A surface that mixes carboxylates, hydrocarbon side chains and exposed backbone asks a lot of a binder, because every polar group stripped of water needs a new partner. The target here, a polymerase nucleotidyl transferase domain-containing protein from Micromonospora sp. TSRI0369, offers such a site: an acidic helix bearing leucines, a loop and the edge of a strand. The binder is a nanobody. All structures are computational predictions, and every outcome comes from scoring their interfaces, not from experiment.

Target sequence: MTISGMKRQRAALLVEQFLERLDQLQDEWPLRLVTEVCVFGSFARGAPEPADVDLDIEFDGTDWQFASERAQALSAGRDPHGDLRRPLVGRTRGCQLVYNMRARADFDLTLL

Starting nanobody: EVQLVESGGGLVQAGGSLRLSCVASGIGANLDSMAWYRQPPGNERDWVATILPRVTVYADSVKGRFTVSRDNAKNTLYLQMNSLEPEDTATYYCWDRRKNIWGQGTLVTVSS

Here is the predicted structure of the unmutated complex.
Amino acid sequence: MTISGMKRQRAALLVEQFLERLDQLQDEWPLRLVTEVCVFGSFARGAPEPADVDLDIEFDGTDWQFASERAQALSAGRDPHGDLRRPLVGRTRGCQLVYNMRARADFDLTLL
Amino acid sequence: EVQLVESGGGLVQAGGSLRLSCVASGIGANLDSMAWYRQPPGNERDWVATILPRVTVYADSVKGRFTVSRDNAKNTLYLQMNSLEPEDTATYYCWDRRKNIWGQGTLVTVSS
């Protein structure tokens, strides 16, 4: 059985569902920390059957409450970004979330 | 009722820049949750970017080249397009996500 991607129409629906959740919750912690999102990968490049919807969540990681919750999650062996992931995608399959990918790249370039 | 009118499209050479405008009018018009879509000739409409009250979301194919902004005093949404490529040729639409209202579109043609 060859594992293929999803239809582009379904991928577009996943993006819209993500945006609706973000729109509804963006004034509440922790989603109020999110400053930008970039959709990348095969869907963003126009693939007719993307494997996943890839999302880079740029957020303010310097928030004291988030840093505390992240440390507690790591100590307990839990996802350090779970507080962001759960409200954004819930139990929906097909979304790959990465965090602060652009900010980390910019930071590395500045240090070099 | 709310109406959206796009403008600023035209013919531009590859590598050039263009700024599109989307003016919202009518009772209840606002720019809190807006999107840009584009439809290349002979193809389906494709998502470009979404702007929410606190967050902007871009398709990676336009990230760094396109910028969405708004001027609430003028009820105008902008799409600044830099480093244009022939693949950016399309009719560009603005969309009020919350009201499900589309503009009529403005054509952008990027020549080699």

Numbering runs sequentially along each chain rather than following an antibody scheme. Each mutation is made in the nanobody and compared with the working design, the best so far.

## Trial 1: arginine 97 to lysine

Arg97 in CDR3 forms salt bridges with the target's Glu16, Glu20 and Asp23 and rests against Leu19. Lysine is predicted to be deleterious and is dropped. The model cannot place this variant reliably. Charge alone seems insufficient, perhaps because arginine's broad guanidinium group spans neighboring carboxylates better than an amine can.

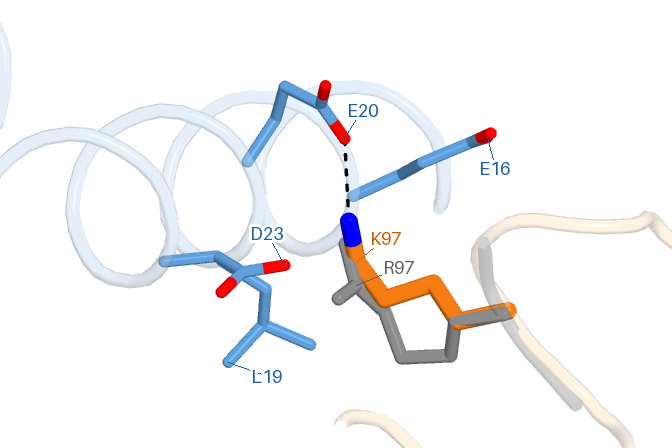
Arginine 97 to lysine near Glu16, Leu19, Glu20 and Asp23, with the old side chain gray, the new one orange and target residues blue. The close-ups each come from a single predicted structure, whose polar contacts are dashed; the text goes by what most predictions agree on, which may be fewer bonds.

## Trial 2: alanine 59 to valine

Ala59 in CDR2 only grazes the target's Val39. With valine, computed binding goes up sharply, and the variant becomes the working design. Val59 reaches the target's Ala44, probably filling space that a methyl group leaves empty.

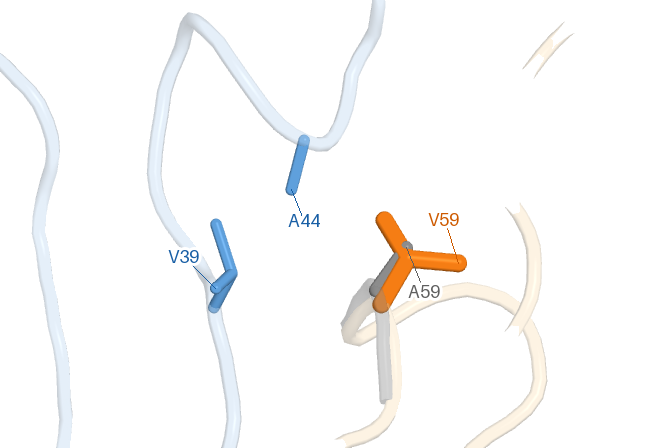
Alanine 59 to valine, with target Val39 and Ala44.

## Trial 3: threonine 50 to tyrosine

Thr50 in CDR2 lies against the target's Leu19. Tyrosine is inferior by the score, so threonine stays. The ring still meets Leu19, but the nanobody's Ser33 loses its hydrogen bond to target Asp23, suggesting that the bulk disturbs the fit nearby.

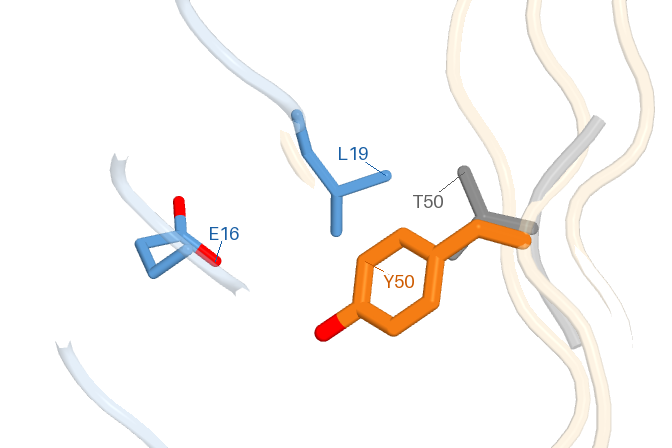
Threonine 50 to tyrosine, with target Glu16 and Leu19.

## Trial 4: arginine 98 to leucine

Arg98 in CDR3 pairs with the target's Asp23. Leucine is expected to hurt and is not kept. It hardly reaches the aspartate, and the missing salt bridge is the likely cost.

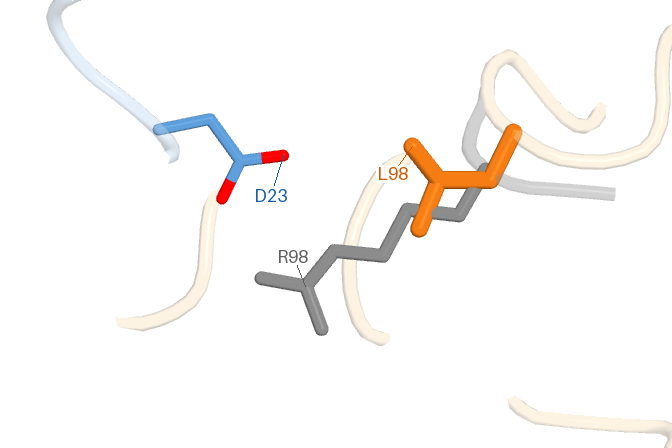
Arginine 98 to leucine, with target Asp23.

## Trial 5: proline 53 to tyrosine

Pro53 in CDR2 sits against Gln26 in the target's loop. The mutation is predicted to be neutral, and proline remains. Tyr53 hydrogen-bonds to Gln26 through its backbone, apparently an even trade for proline's packing.

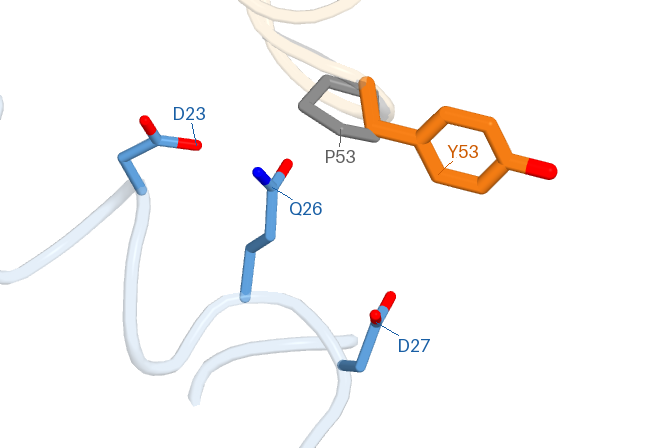
Proline 53 to tyrosine, with target Asp23, Gln26 and Asp27.

## Trial 6: leucine 52 to glutamine

Leu52 in CDR2 contacts Leu22 and Asp23 on the target helix. Computed binding holds steady, so leucine stays. Gln52 still touches Asp23 and hydrogen-bonds to Gln26 and the backbone of Leu19 and Asp23. The nanobody's Val55 also gains a backbone hydrogen bond to Gln26, while Pro53 slips off that residue. Polar gains seem to balance lost packing, including that on Leu22.

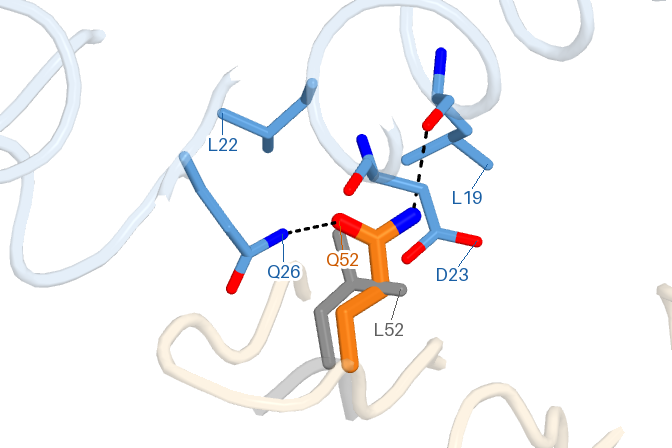
Leucine 52 to glutamine, with target Leu19, Leu22, Asp23 and Gln26.

## Trial 7: tyrosine 58 to valine

Tyr58 in CDR2 pairs backbone to backbone with Val37 and Val39 of the target strand. Valine is about equal by the score and is not adopted. It preserves the pairing and touches target Cys38, while the nanobody's Arg54 stops packing against Gln26. The ring appears dispensable, plausibly because the main chain supplies the hydrogen bonds.

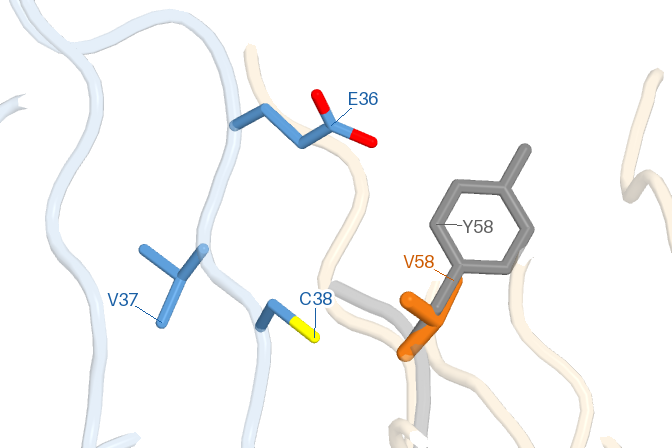
Tyrosine 58 to valine, with target Glu36, Val37 and Cys38.

## Trial 8: valine 55 to serine

Val55 in CDR2 nestles among the target's Leu22, Val34, Thr35 and Glu36. The serine variant is far less likely to bind, by the model, and is discarded. No dependable pose emerges. A small, polar side chain presumably cannot fill this partly hydrophobic niche between helix and strand.

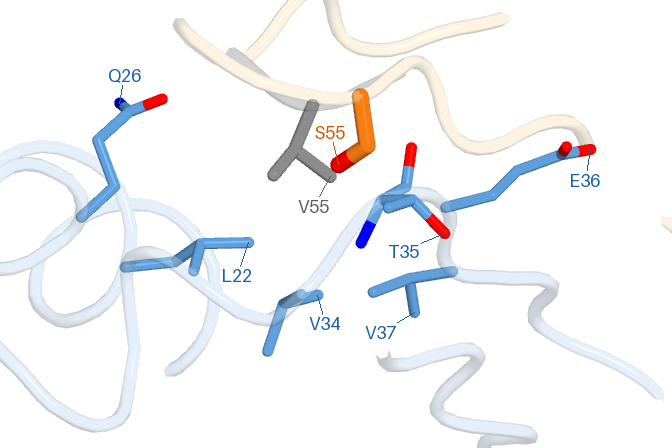
Valine 55 to serine, laid onto the earlier design's pose, with target Leu22, Val34, Thr35 and Glu36.

## Trial 9: tyrosine 58 to lysine

Tyr58 holds the target's Val37 and Val39 through its backbone. Computed binding goes down with lysine, so tyrosine stays. The pairing survives, and the nanobody's Ser61 gains a hydrogen bond to the backbone of target Ala44. However, framework Lys63 moves away from target Arg102 and loses its salt bridge to Glu36. Lys58 does not replace that bridge, which may explain the decline.

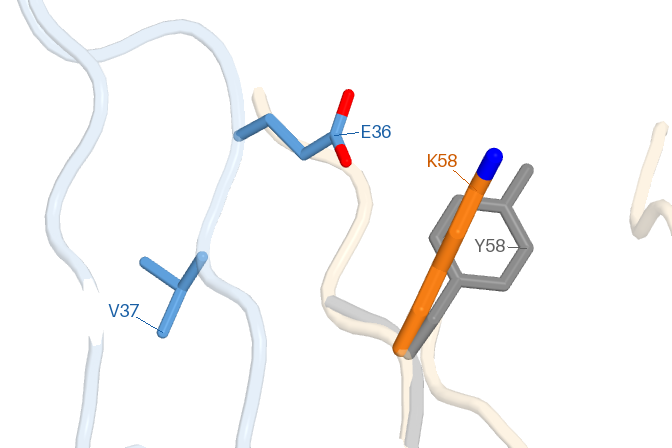
Tyrosine 58 to lysine, with target Glu36 and Val37.

## Trial 10: proline 53 to arginine

Pro53 leans on the target's Gln26. Arginine is predicted to be beneficial and enters the working design. It retains that contact, hydrogen-bonds to Gln26 through its backbone and forms a salt bridge with Asp27, although the nanobody's Lys63 leaves target Cys38. Tyrosine made the backbone bond without a gain, so the charge pair and retained packing probably make the difference.

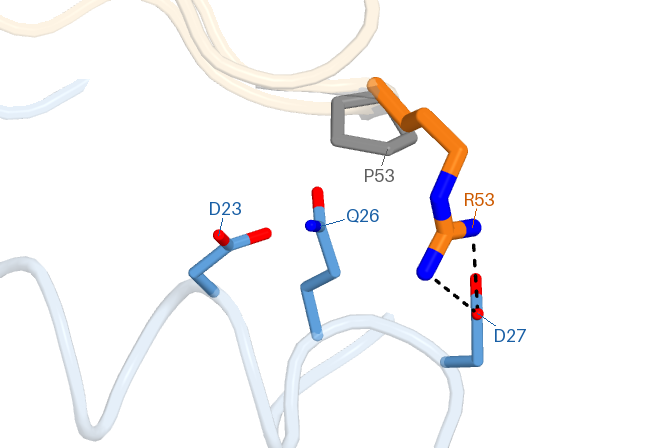
Proline 53 to arginine, with target Asp23, Gln26 and Asp27.

## Trial 11: tyrosine 58 to tryptophan

Tyr58 runs alongside the target strand, bonded to the backbone of Val37 and Val39. Tryptophan is expected neither to help nor to hurt, and is not kept. It maintains those bonds and both touches and hydrogen-bonds to target Glu36. The loss of a salt bridge between framework Asp46 and target Arg8 may cancel the gain.

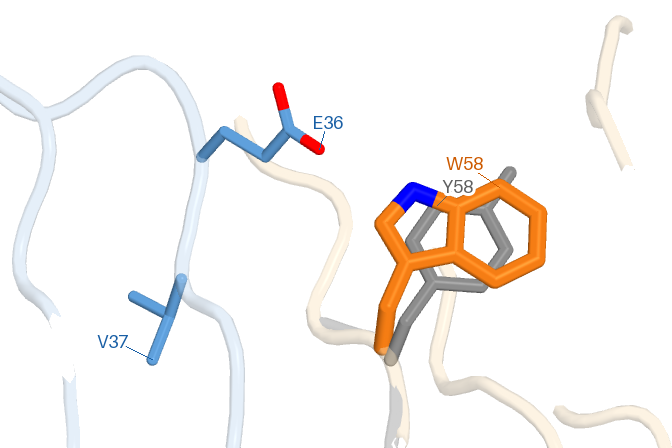
Tyrosine 58 to tryptophan, with target Glu36 and Val37.

## Trial 12: threonine 56 to phenylalanine

Thr56 in CDR2 pairs with the backbone of the target's Val37. Computed binding is essentially unchanged, and threonine remains. Phe56 extends the pairing to Thr35, and the nanobody's Lys63 returns to target Cys38. The ring itself finds no partner, which may be why it adds so little.

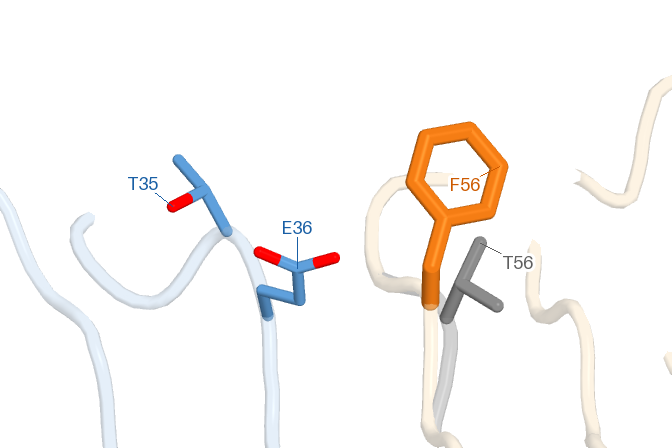
Threonine 56 to phenylalanine, with target Thr35 and Glu36.

## Trial 13: arginine 97 to phenylalanine

Arg97 bridges the target's Glu16, Glu20 and Asp23 and touches Leu19. Phenylalanine is inferior by the score and is set aside. The nanobody adopts a different pose, with the ring against target Ala12, Leu13 and Glu16. This suggests that arginine's salt bridges help fix the orientation.

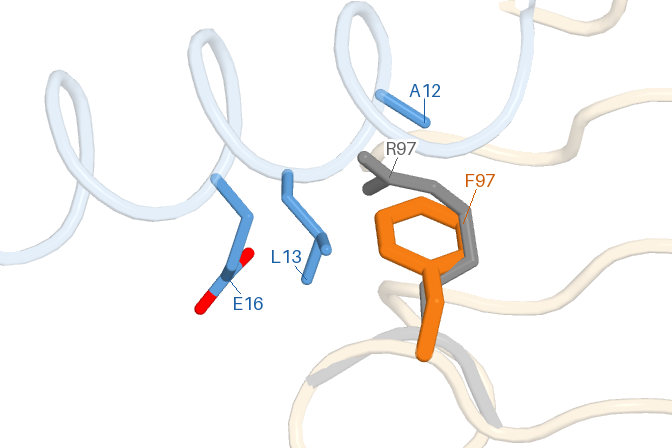
Arginine 97 to phenylalanine, with the old binder laid onto the new pose and target Ala12, Leu13 and Glu16 drawn.

## Trial 14: leucine 52 to glutamate

Leu52 covers the target's Leu22 and Asp23. Glutamate is predicted to be strongly deleterious, so leucine stays. Glu52 bonds to Gln26 through its backbone but leaves Leu22 and puts a negative charge beside Asp23. The nanobody's Arg53 trades its Gln26 hydrogen bond for bonds to Asp23, and Tyr58 meets target Glu36, while the Ser33 link to Asp23 and the Asp46 link to Arg8 break. Since similarly sized glutamine was tolerated, repulsion is the likely cause.

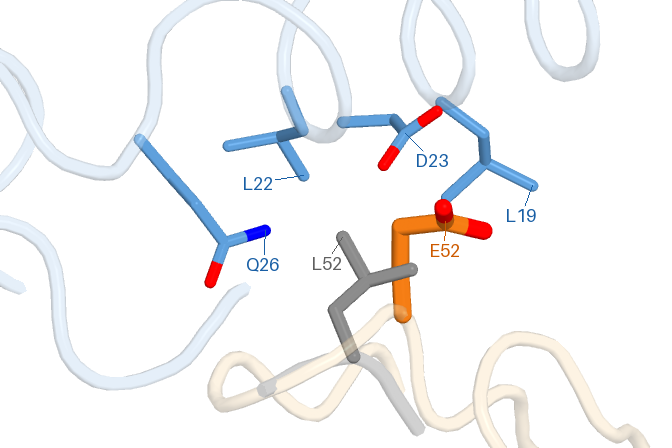
Leucine 52 to glutamate, with target Leu19, Leu22, Asp23 and Gln26.

## Trial 15: arginine 97 to tyrosine

Arg97 sits over the target's Leu19, paired with Glu16, Glu20 and Asp23. Computed binding goes down steeply with tyrosine, and arginine is retained. The pose shifts, with Tyr97 against target Ala12, Leu13 and Glu16 and its backbone hydrogen-bonded to Gln9. Lost salt bridges probably matter again, though the contacts do not explain why the penalty exceeds phenylalanine's.

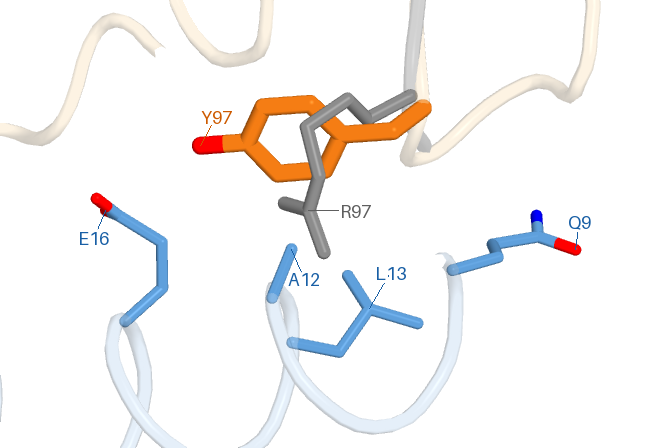
Arginine 97 to tyrosine, with the old binder laid onto the new pose and target Gln9, Ala12, Leu13 and Glu16 drawn.

## Trial 16: arginine 54 to aspartate

Arg54 in CDR2 forms a salt bridge with the target's Asp27, touches Gln26 and Arg32, and hydrogen-bonds to Gln26 through its backbone. Aspartate is expected to hurt badly and is dropped. The model settles on no trustworthy arrangement. Reversing the charge probably turns attraction to Asp27 into repulsion, and the shorter side chain offers less packing.

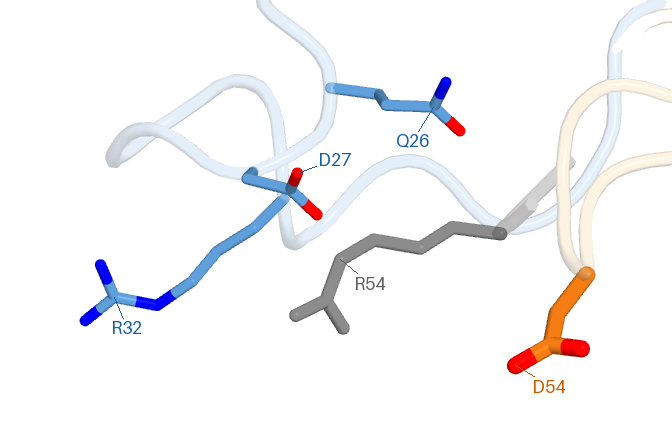
Arginine 54 to aspartate, laid onto the earlier design's pose, with target Gln26, Asp27 and Arg32.

## Trial 17: valine 57 to alanine

Val57 in CDR2 touches the target's Leu19 and Val37. Alanine is superior by the score and joins the working design. It keeps only the Val37 contact, but its nanobody neighbors gain: Val55 meets target Thr35, Thr56 pairs with that residue's backbone, and Lys63 regains Cys38. The smaller side chain may let CDR2 settle closer to the strand.

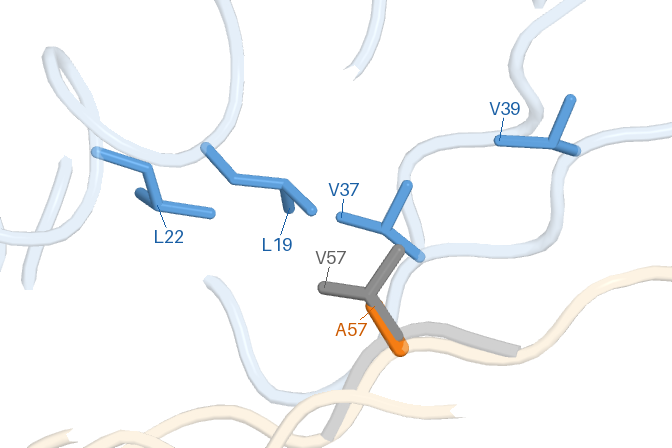
Valine 57 to alanine, with target Leu19, Leu22, Val37 and Val39.

## Trial 18: tyrosine 58 to arginine

Tyr58 still shares backbone hydrogen bonds with the target's Val37 and Val39. Arginine is predicted to be neutral, leaving the working design unchanged. It keeps the pairing and forms a salt bridge with target Glu36, but lies near the like-charged Arg102. The nanobody's Lys63 loses both Glu36 and Cys38. Unlike lysine at this position, arginine replaces the displaced bridge, which may be why it breaks even.

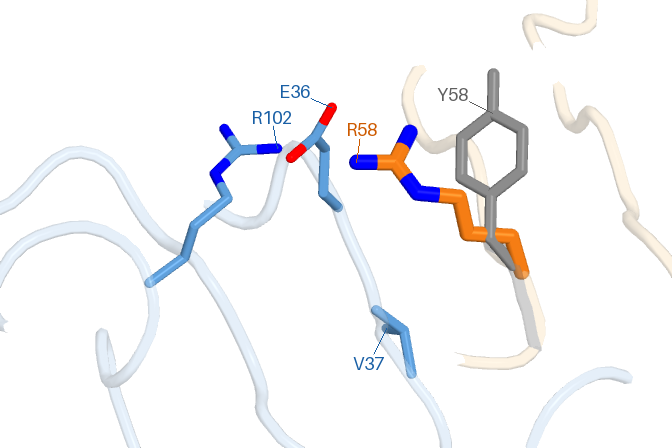
Tyrosine 58 to arginine, with target Glu36, Val37 and Arg102.

## Trial 19: valine 59 to alanine

Val59 rests against the target's Ala44. With alanine the nanobody is less likely to bind, by the model, so valine stays. Ala59 loses Ala44 and merely brushes Val39, suggesting that valine's extra reach still matters alongside the later mutations.

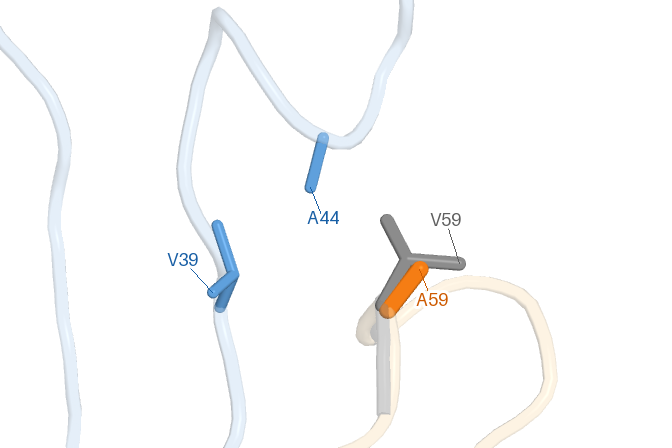
Valine 59 to alanine, with target Val39 and Ala44.

## What the target wants

The best design is that of trial 17, carrying alanine 59 to valine, proline 53 to arginine and valine 57 to alanine. Its interface is modelled with confidence, and it is predicted to bind far better than the starting nanobody.

Final nanobody: EVQLVESGGGLVQAGGSLRLSCVASGIGANLDSMAWYRQPPGNERDWVATILRRVTAYVDSVKGRFTVSRDNAKNTLYLQMNSLEPEDTATYYCWDRRKNIWGQGTLVTVSS

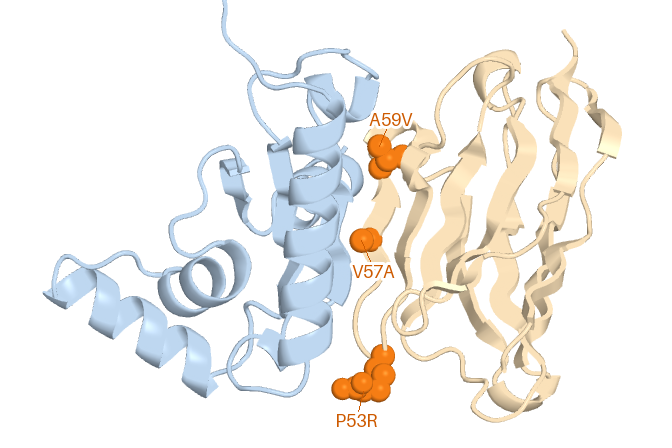
The whole final complex, with the target pale blue, the nanobody pale orange and side chains that differ from the start as orange spheres.

The predictions favor arginines facing the target's acids: nanobody positions 97 and 98 against the helix bearing Glu16, Glu20 and Asp23, and positions 53 and 54 against Asp27. Along the target strand, they favor backbone pairing through nanobody residues 56, 58 and 60. Side-chain identity matters less at 56 and 58, where most replacements tried are neutral.

Nonpolar positions need the appropriate size. The model prefers valine at nanobody position 55 between target Leu22 and Val34, alanine at 57 against Val37, and valine at 59 to reach Ala44. Position 52 accepts leucine or uncharged glutamine.

The predictions argue against negative charge at nanobody positions 52 and 54, lysine or an aromatic ring at 97, leucine at 98, serine at 55, lysine at 58 and the bulk of tyrosine at 50.